A cysteine in a loop, followed directly by a proline, is the landmark of this site. It belongs to the target, a TusA family sulfurtransferase from an Actinomycetota bacterium.

Target sequence: MSQSSEAEEVVIDARGLVCPHPVIALAQAANRAEPGSRLVLLADDPVATTDVPAWCRMREAQLLEVDRRPDHWRFVVSTTRPEGR

Starting binder, a 63-residue minibinder: GEDDSDDDDIIDLIRFARILLERFEEFIKNGGDSDDTRRIIRYYGRQLEELLKVIKEKIKKKQ

In silico complex, binder last:
Amino acid sequence: MSQSSEAEEVVIDARGLVCPHPVIALAQAANRAEPGSRLVLLADDPVATTDVPAWCRMREAQLLEVDRRPDHWRFVVSTTRPEGR
Amino acid sequence: GEDDSDDDDIIDLIRFARILLERFEEFIKNGGDSDDTRRIIRYYGRQLEELLKVIKEKIKKKQ
């Protein structure tokens, strides 16, 4: 497959779901994505603003962006940590 | 991809369940005696139940 080794963006639309389902979807996508991919989670349950950062800390993933949109939150996560910290 | 992703899913979700239990415990210890507190407690309980169901389903699929 000539899909480049460049970072990919995977969108996980979890709007309409209540926690813990947005984080479940994020975890499943994180474990299946190519290394270095960016995962974009869309969630409208406000508990996600606490659960997603907690999951990222637990997984040692980078929470790159947290954006408030008019009717949801958008989280940008990278699951590949730089080696050597 | 490889099927090892299901193992990673299970591990991640178990670890996350521990985080939810810690938050649930803190809320119980610090919560008031209002009707809102009882609603929140039932909400966290259902969240934990749903998460455990997903974990159990993934474990069954590995067998």
């Amino acid at each position: 497959m000539s899909q480049s080794s460049e970072a990919e963006e995977v969108v996980i639309d979890a709007r309409g779901l209540v926690c813990p389902h947005p984080v479940i979807a994020l975890a499943q996508a994180a474990n299946r994505a190519e290394p270095g991919s960016r995962l974009v989670l869309l969630a409208d349950d406000p508990v996600a603003t606490t659960d997603v950062p907690a999951w990222c800390r637990m997984r040692e993933a980078q929470l790159l962006e947290v954006d408030r949109r008019p009717d949801h939150w958008r989280f940008v996560v990278s699951t590949t940590r730089p080696e050597g910290r | 991809g490889e099927d090892d992703s299901d193992d990673d899913d299970i591990i991640d979700l178990i670890r996350f369940a521990r985080i939810l239990l810690e938050r649930f415990e803190e809320f119980i210890k610090n919560g008031g005696d209002s009707d809102d507190t009882r609603r929140i407690i039932r909400y966290y309980g259902r969240q934990l139940e749903e998460l455990l169901k997903v974990i159990k389903e993934k474990i069954k699929k590995k067998q």

The binder's first helix lies along a helical face of the target that includes Ile24, Asn31, Trp55 and Met58. Its second helix passes the target's Cys19 and Pro20. All structures and changes in binding described here are computed predictions, not experimental observations. Each candidate is compared with the parent, the best design up to that point.

## Candidate 1: Gln47Leu

The binder's Gln47 rests against the target's Cys19 and Pro20. With leucine there, the candidate underperforms badly in silico. No reliable complex emerges, so there are no new contacts to read. Possibly this spot needs a polar tip on the side chain.

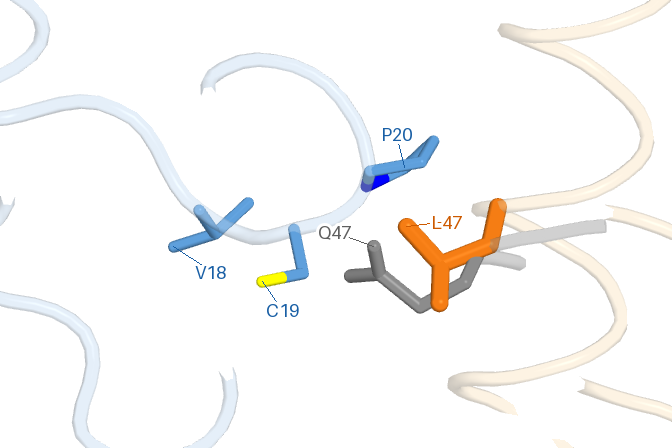
Gln47Leu laid onto the parent's pose near target Cys19 and Pro20, with the old side chain gray, the new one orange and target residues blue. Each close-up shows one of several predicted models, with close polar atoms joined by dashes; a bond that most other predictions lack is treated as absent in the text.

## Candidate 2: Asp12Glu

The binder's Asp12 hydrogen bonds to target Asn31, touches Met58 and forms a salt bridge with Arg59. In silico, the glutamate version falls far below the parent. Its placement is uncertain. Since the charge is preserved, the extra methylene may put the carboxylate out of register.

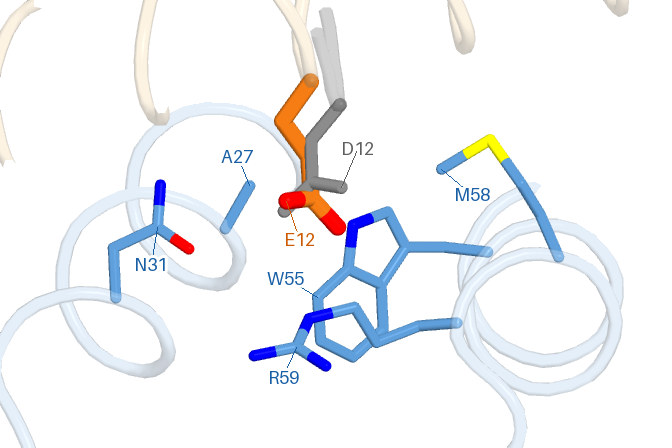
Asp12Glu with target Asn31, Trp55, Met58 and Arg59.

## Candidate 3: Asp12Asn

The same binder aspartate, lying between target Asn31 and Arg59, becomes an amide. This candidate underperforms heavily in silico and lacks a dependable pose. Asparagine keeps the size but cannot form a salt bridge, which suggests that charge matters along with length.

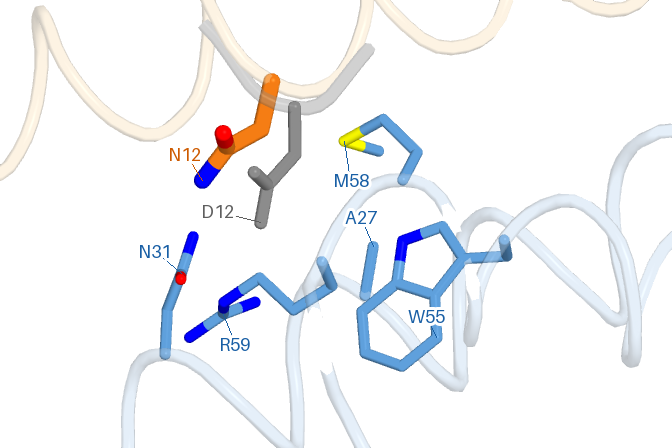
Asp12Asn with target Asn31, Met58 and Arg59.

## Candidate 4: Glu50Leu

The binder's Glu50 lies against target Pro20 and His21 and hydrogen bonds to the histidine. Leucine brings a steep drop in silico, and the model cannot settle on a complex. Losing the hydrogen bond is a plausible cause.

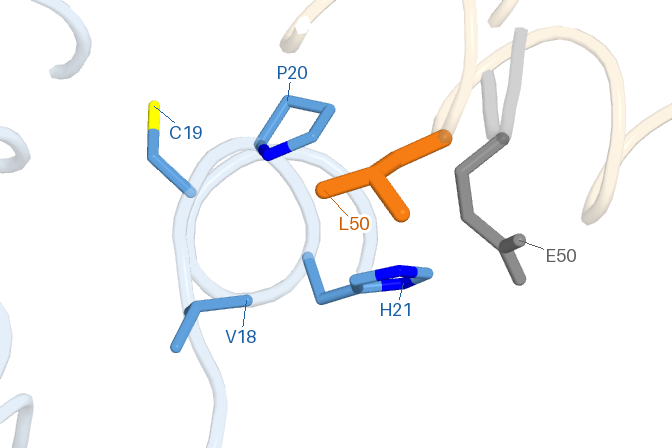
Glu50Leu beside target Pro20 and His21.

## Candidate 5: Ser5Thr + Ile19Met + Val54Met + Lys58Arg

Binder Ser5 hydrogen bonds to the backbone of target Asn31 and touches Arg32. Binder Ile19 meets target Met58, binder Val54 meets target Ile24, and binder Lys58 touches target Gln28 near the like-charged Arg32. The combination underperforms by a wide margin in silico. No trustworthy pose results, and no single replacement can be blamed.

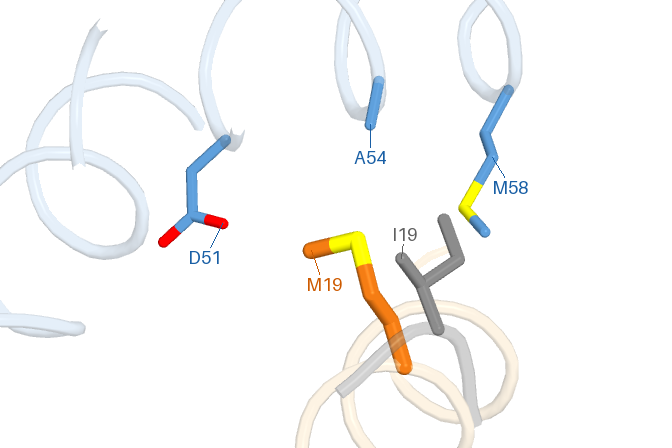
Ile19Met near target Asp51, Ala54 and Met58.

## Candidate 6: Asp12Val

Valine replaces the binder aspartate that pairs with target Asn31 and Arg59. The result is far poorer in silico, with no settled binding mode. Valine offers neither charge nor side-chain hydrogen bonds; together with glutamate and asparagine, it points to a need for a short acid.

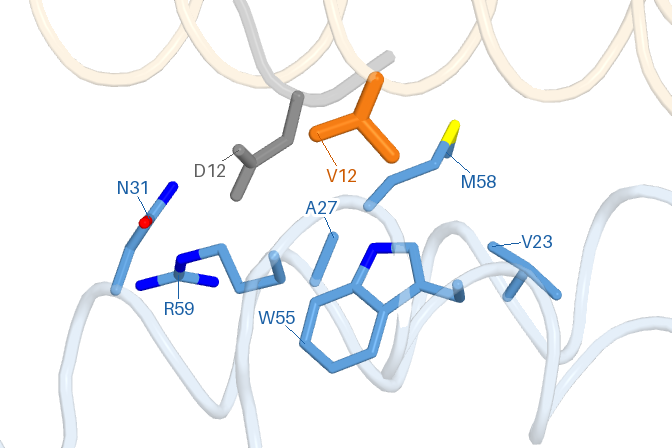
Asp12Val among target Ala27, Asn31, Trp55 and Arg59.

## Candidate 7: Gln47Val

The binder glutamine against target Cys19 and Pro20 becomes a shorter, branched residue. It underperforms in silico, though less severely than leucine. Again the docking is uncertain. Both replacements remove a polar end, which may be their shared problem.

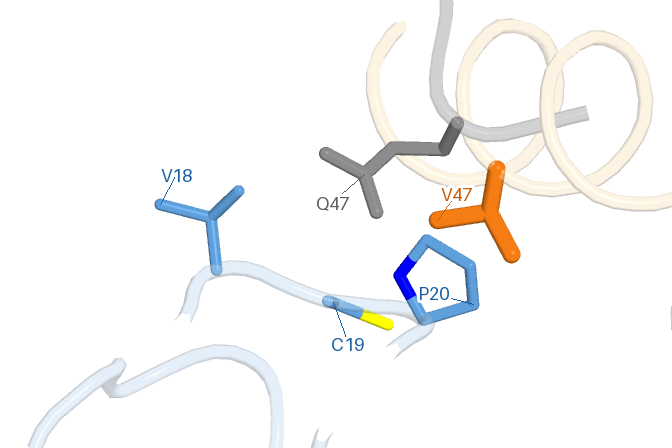
Gln47Val near target Val18, Cys19 and Pro20.

## Candidate 8: Leu13Lys + Arg15Phe + Phe16Thr + Glu50Ala

Binder Leu13 touches target Ile24, and binder Arg15 touches target Met58. Binder Phe16 sits against target Val23, Asp51 and Trp55, while binder Glu50 engages target Pro20 and His21. In silico the candidate trails far behind, without a credible complex. Losing both hydrophobic packing and a hydrogen bond could explain this, but the effects cannot be separated.

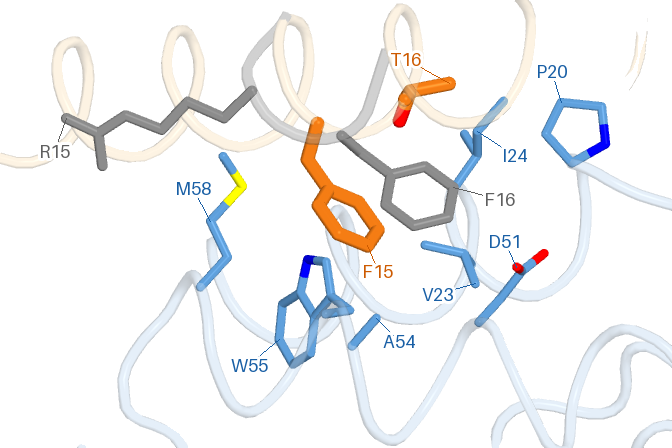
Arg15Phe and Phe16Thr with target Val23, Asp51, Trp55 and Met58.

## Candidate 9: Asp8Glu + Leu13Arg + Gln47Leu + Leu51Met

Binder Asp8 contacts target Asn31. The binder's Leu13, Gln47 and Leu51 together cover target Cys19, Pro20 and Ile24. This set underperforms sharply in silico and gives no reliable pose. Gln47Leu alone already does that, so little is learned about the others.

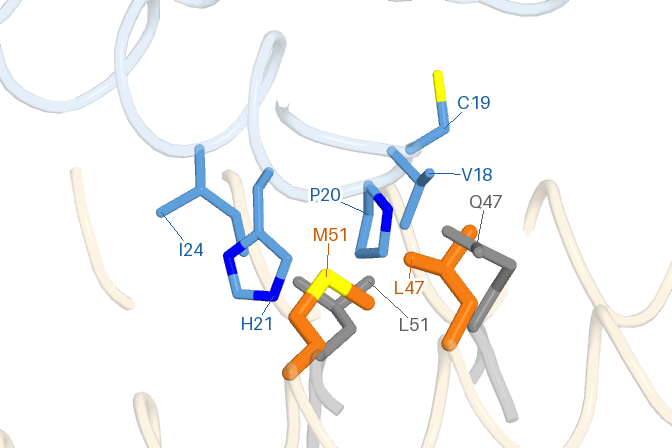
Gln47Leu and Leu51Met laid onto the parent's pose near target Cys19, Pro20 and Ile24.

## Candidate 10: Tyr43Arg

The binder's Tyr43 hydrogen bonds to target Asp45 and leans on target Val47. Arginine outperforms it in silico, and this candidate becomes the parent. The new side chain keeps the valine contact and forms a salt bridge with Asp45, probably a better match for an acidic loop residue than a neutral hydroxyl. Binder Asp12 also gains packing against target Arg59.

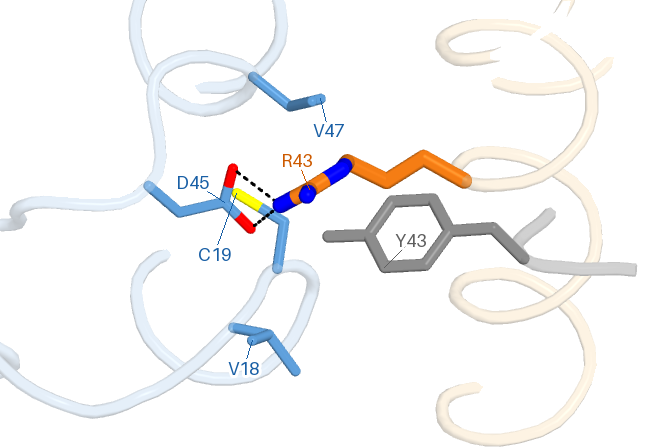
Tyr43Arg with target Asp45 and Val47.

## Candidate 11: Gln47Glu

The binder glutamine beside target Cys19 and Pro20 becomes an acid of similar shape. The candidate outperforms the parent in silico and takes its place. Glutamate keeps both contacts but sits near the like-charged target Asp51, so the contacts do not explain the gain. Set beside leucine and valine, it suggests a preference for a long polar side chain.

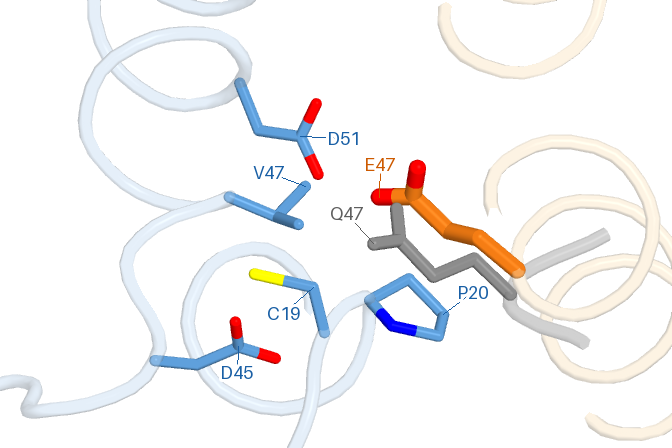
Gln47Glu with target Cys19, Pro20 and Asp51.

## Candidate 12: Asp8Ala + Leu13Phe + Phe27Val + Ile40Leu

Binder Asp8 now only grazes target Asn31, and binder Leu13 touches target Ile24. The binder's Phe27 and Ile40 have no lasting target contact. Together the replacements outperform in silico, and all are carried forward. Ala8 settles against target Asn31, while Phe13 spans target Ile24 and Gln28. Broader packing may help, although no replacement is isolated and binder Lys58 is again near the like-charged target Arg32.

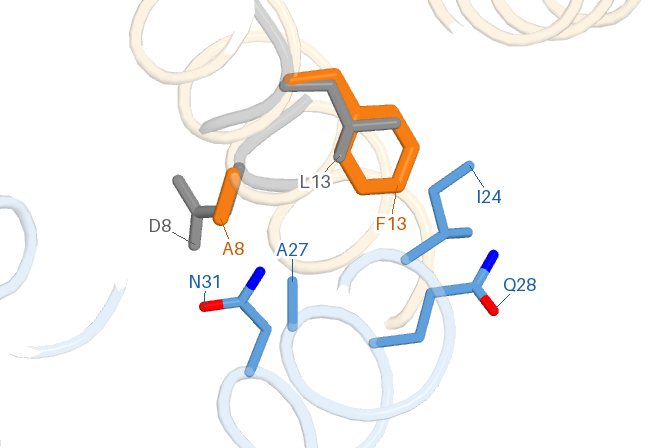
Leu13Phe and Asp8Ala with target Ile24, Gln28 and Asn31.

## Candidate 13: Glu2Ile + Asp6Pro + Arg43Tyr + Glu47Gln

Binder Glu2 makes no steady contact, and binder Asp6 forms a salt bridge with target Arg32. Binder Arg43 touches target Val47, and binder Glu47 touches target Cys19 and Pro20. A large loss follows in silico, with no convincing pose. Two earlier gains are reversed and proline may disturb the first helix; any of these could contribute.

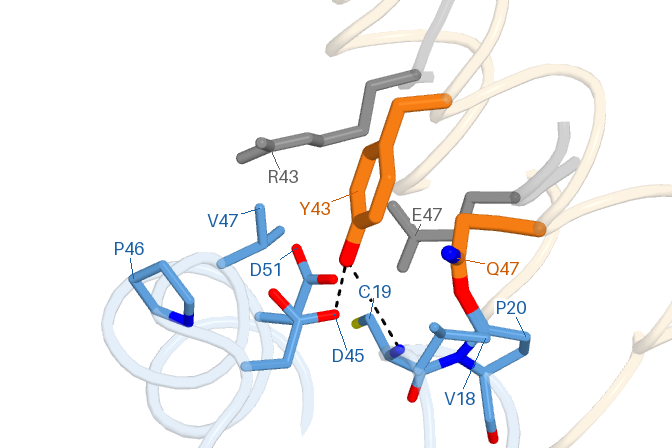
Glu47Gln and Arg43Tyr near target Cys19, Pro20, Asp45 and Val47.

## Candidate 14: Arg15Phe

The binder's Arg15 lies on target Met58 and hydrogen bonds to its backbone. Phenylalanine underperforms greatly in silico. The pose shifts, with the ring against target Val23, Ala54, Trp55 and Met58. Other contacts appear, including a hydrogen bond from binder Asp12 to target Trp55, but binder Ser5 and Asp6 lose target Arg32, and binder Ala8 loses target Asn31. The added packing apparently cannot repay the lost backbone bond and the displacement.

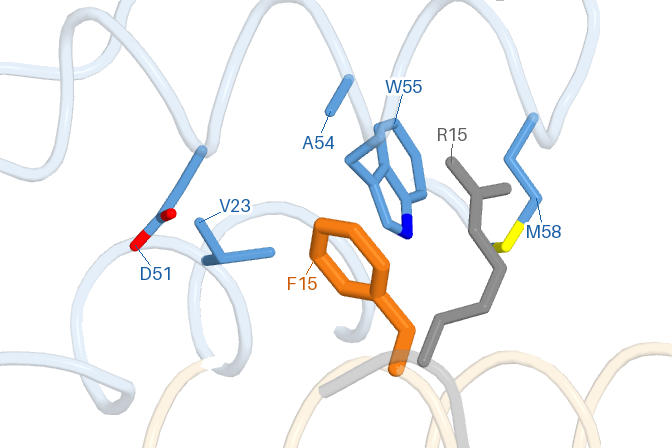
Arg15Phe, with the old binder laid onto the new pose, among target Val23, Ala54, Trp55 and Met58.

## Candidate 15: Ile19Val

The binder's Ile19 touches target Ala54 and Met58. Valine performs about equally in silico, so the parent stays. It reaches only Met58, while binder Phe16 picks up target Ala54 and binder Asp12 loses target Met58. These small changes seem to balance.

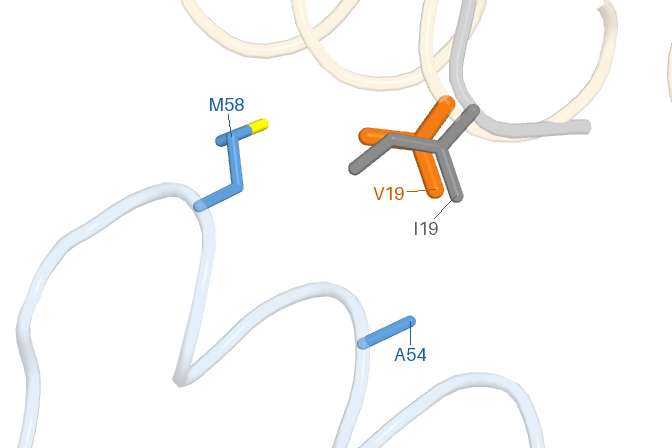
Ile19Val beside target Ala54 and Met58.

## Candidate 16: Asp9Tyr

The binder's Asp9 touches target Gln28, hydrogen bonds to Asn31 and forms a salt bridge with Arg32. In silico, tyrosine underperforms by a long way. Only the Gln28 contact survives, and binder Ser5, Asp6 and Ala8 also lose contacts with target Arg32 or Asn31. The aspartate probably anchors this end of the helix.

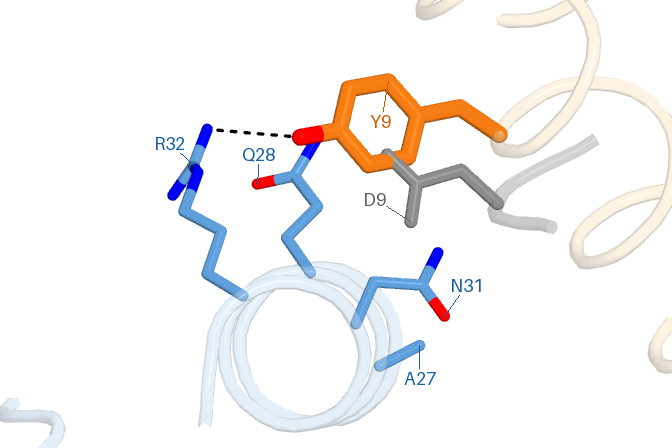
Asp9Tyr with target Gln28, Asn31 and Arg32.

## Candidate 17: Asp6Asn + Phe16Asn + Arg43His + Leu51Tyr

Binder Asp6 pairs with target Arg32, and binder Phe16 meets target Val23, Asp51 and Trp55. Binder Arg43 touches target Val47, and binder Leu51 covers target Pro20 and Ile24. The candidate fares much worse in silico and cannot be placed reliably. Removing the central aromatic ring is one suspect among several.

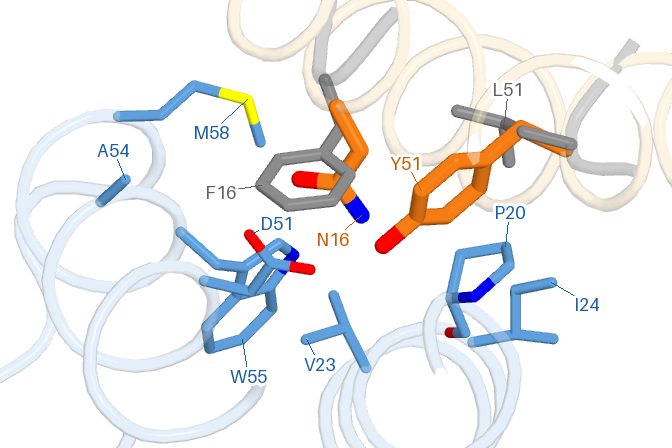
Phe16Asn and Leu51Tyr laid onto the parent's pose near target Pro20, Val23, Ile24 and Trp55.

## Candidate 18: Phe24Leu

The binder's Phe24 has no persistent contact with the target. The leucine candidate outperforms in silico and becomes the parent. Leucine makes no steady contact either, so the interface offers no explanation; the binder's own packing may be involved.

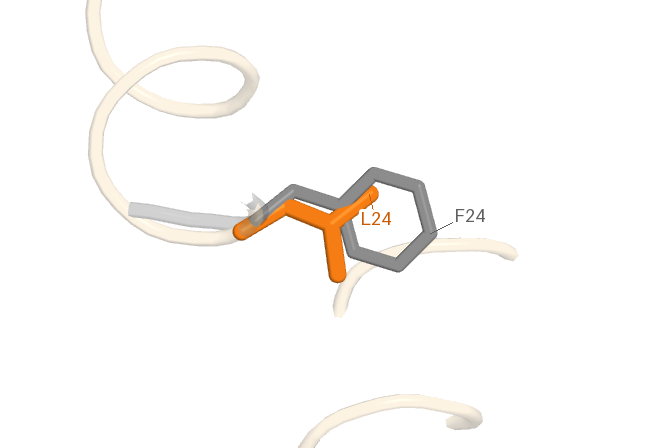
Phe24Leu, with no target residue close enough to draw.

## Candidate 19: Gly1Ser + Asp3Glu + Ser5Leu + Ile19Val

Binder Gly1 and Asp3 lack steady target contacts. Binder Ser5 bonds to the backbone of target Asn31 and touches Arg32, and binder Ile19 meets target Ala54 and Met58. This group outperforms the parent in silico and is kept. Leu5 retains the Arg32 contact without the hydrogen bond, and Val19 touches only Met58. Binder Asp12 trades its bond to target Asn31 and packing on Arg59 for a bond to Trp55 and packing on Ala27 and Trp55. Binder Asp6 loses its salt bridge. Ile19Val was neutral alone, so the gain probably involves the other replacements.

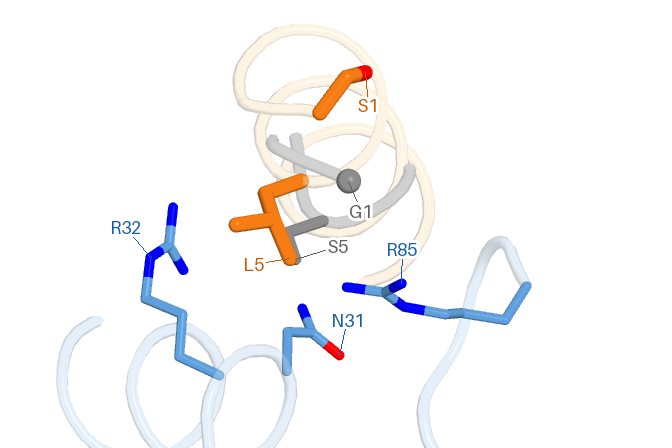
Ser5Leu and Gly1Ser with target Asn31, Arg32 and Arg85.

## What this target wants

Candidate 19 is the best design overall. It far outperforms the start in silico, and its interface is predicted with confidence.

Final sequence: SEEDLDDADIIDFIRFARVLLERLEEVIKNGGDSDDTRRLIRRYGRELEELLKVIKEKIKKKQ

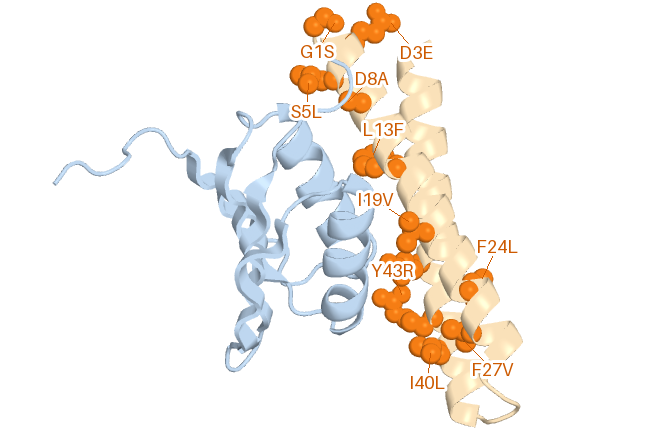
The final complex, with the target pale blue, the binder pale orange and side chains that differ from the start as orange spheres.

On the binder's first helix, the predictions favor aspartate at 9, facing target Asn31 and Arg32, and at 12, facing target Trp55 and Arg59. They favor arginine at 15 for the backbone of target Met58, with either isoleucine or valine at 19. Binder Phe13 covers target Ile24 and Gln28, and binder Phe16 covers the patch around target Val23 and Trp55, though neither position is tested alone. Binder Arg23, never varied, pairs with target Asp51.

On the second helix, they favor arginine at 43 for target Asp45, and glutamates at 47 and 50 beside target Cys19, Pro20 and His21. Binder Leu51 and Val54 supply hydrophobic cover for target Ile24.

The predictions disfavor lengthening or neutralizing binder Asp12, placing an aromatic ring at binder position 9 or 15, and putting aliphatic side chains at 47 or 50. Across this site, they favor hydrophobic packing bordered by polar side chains of the right length and charge.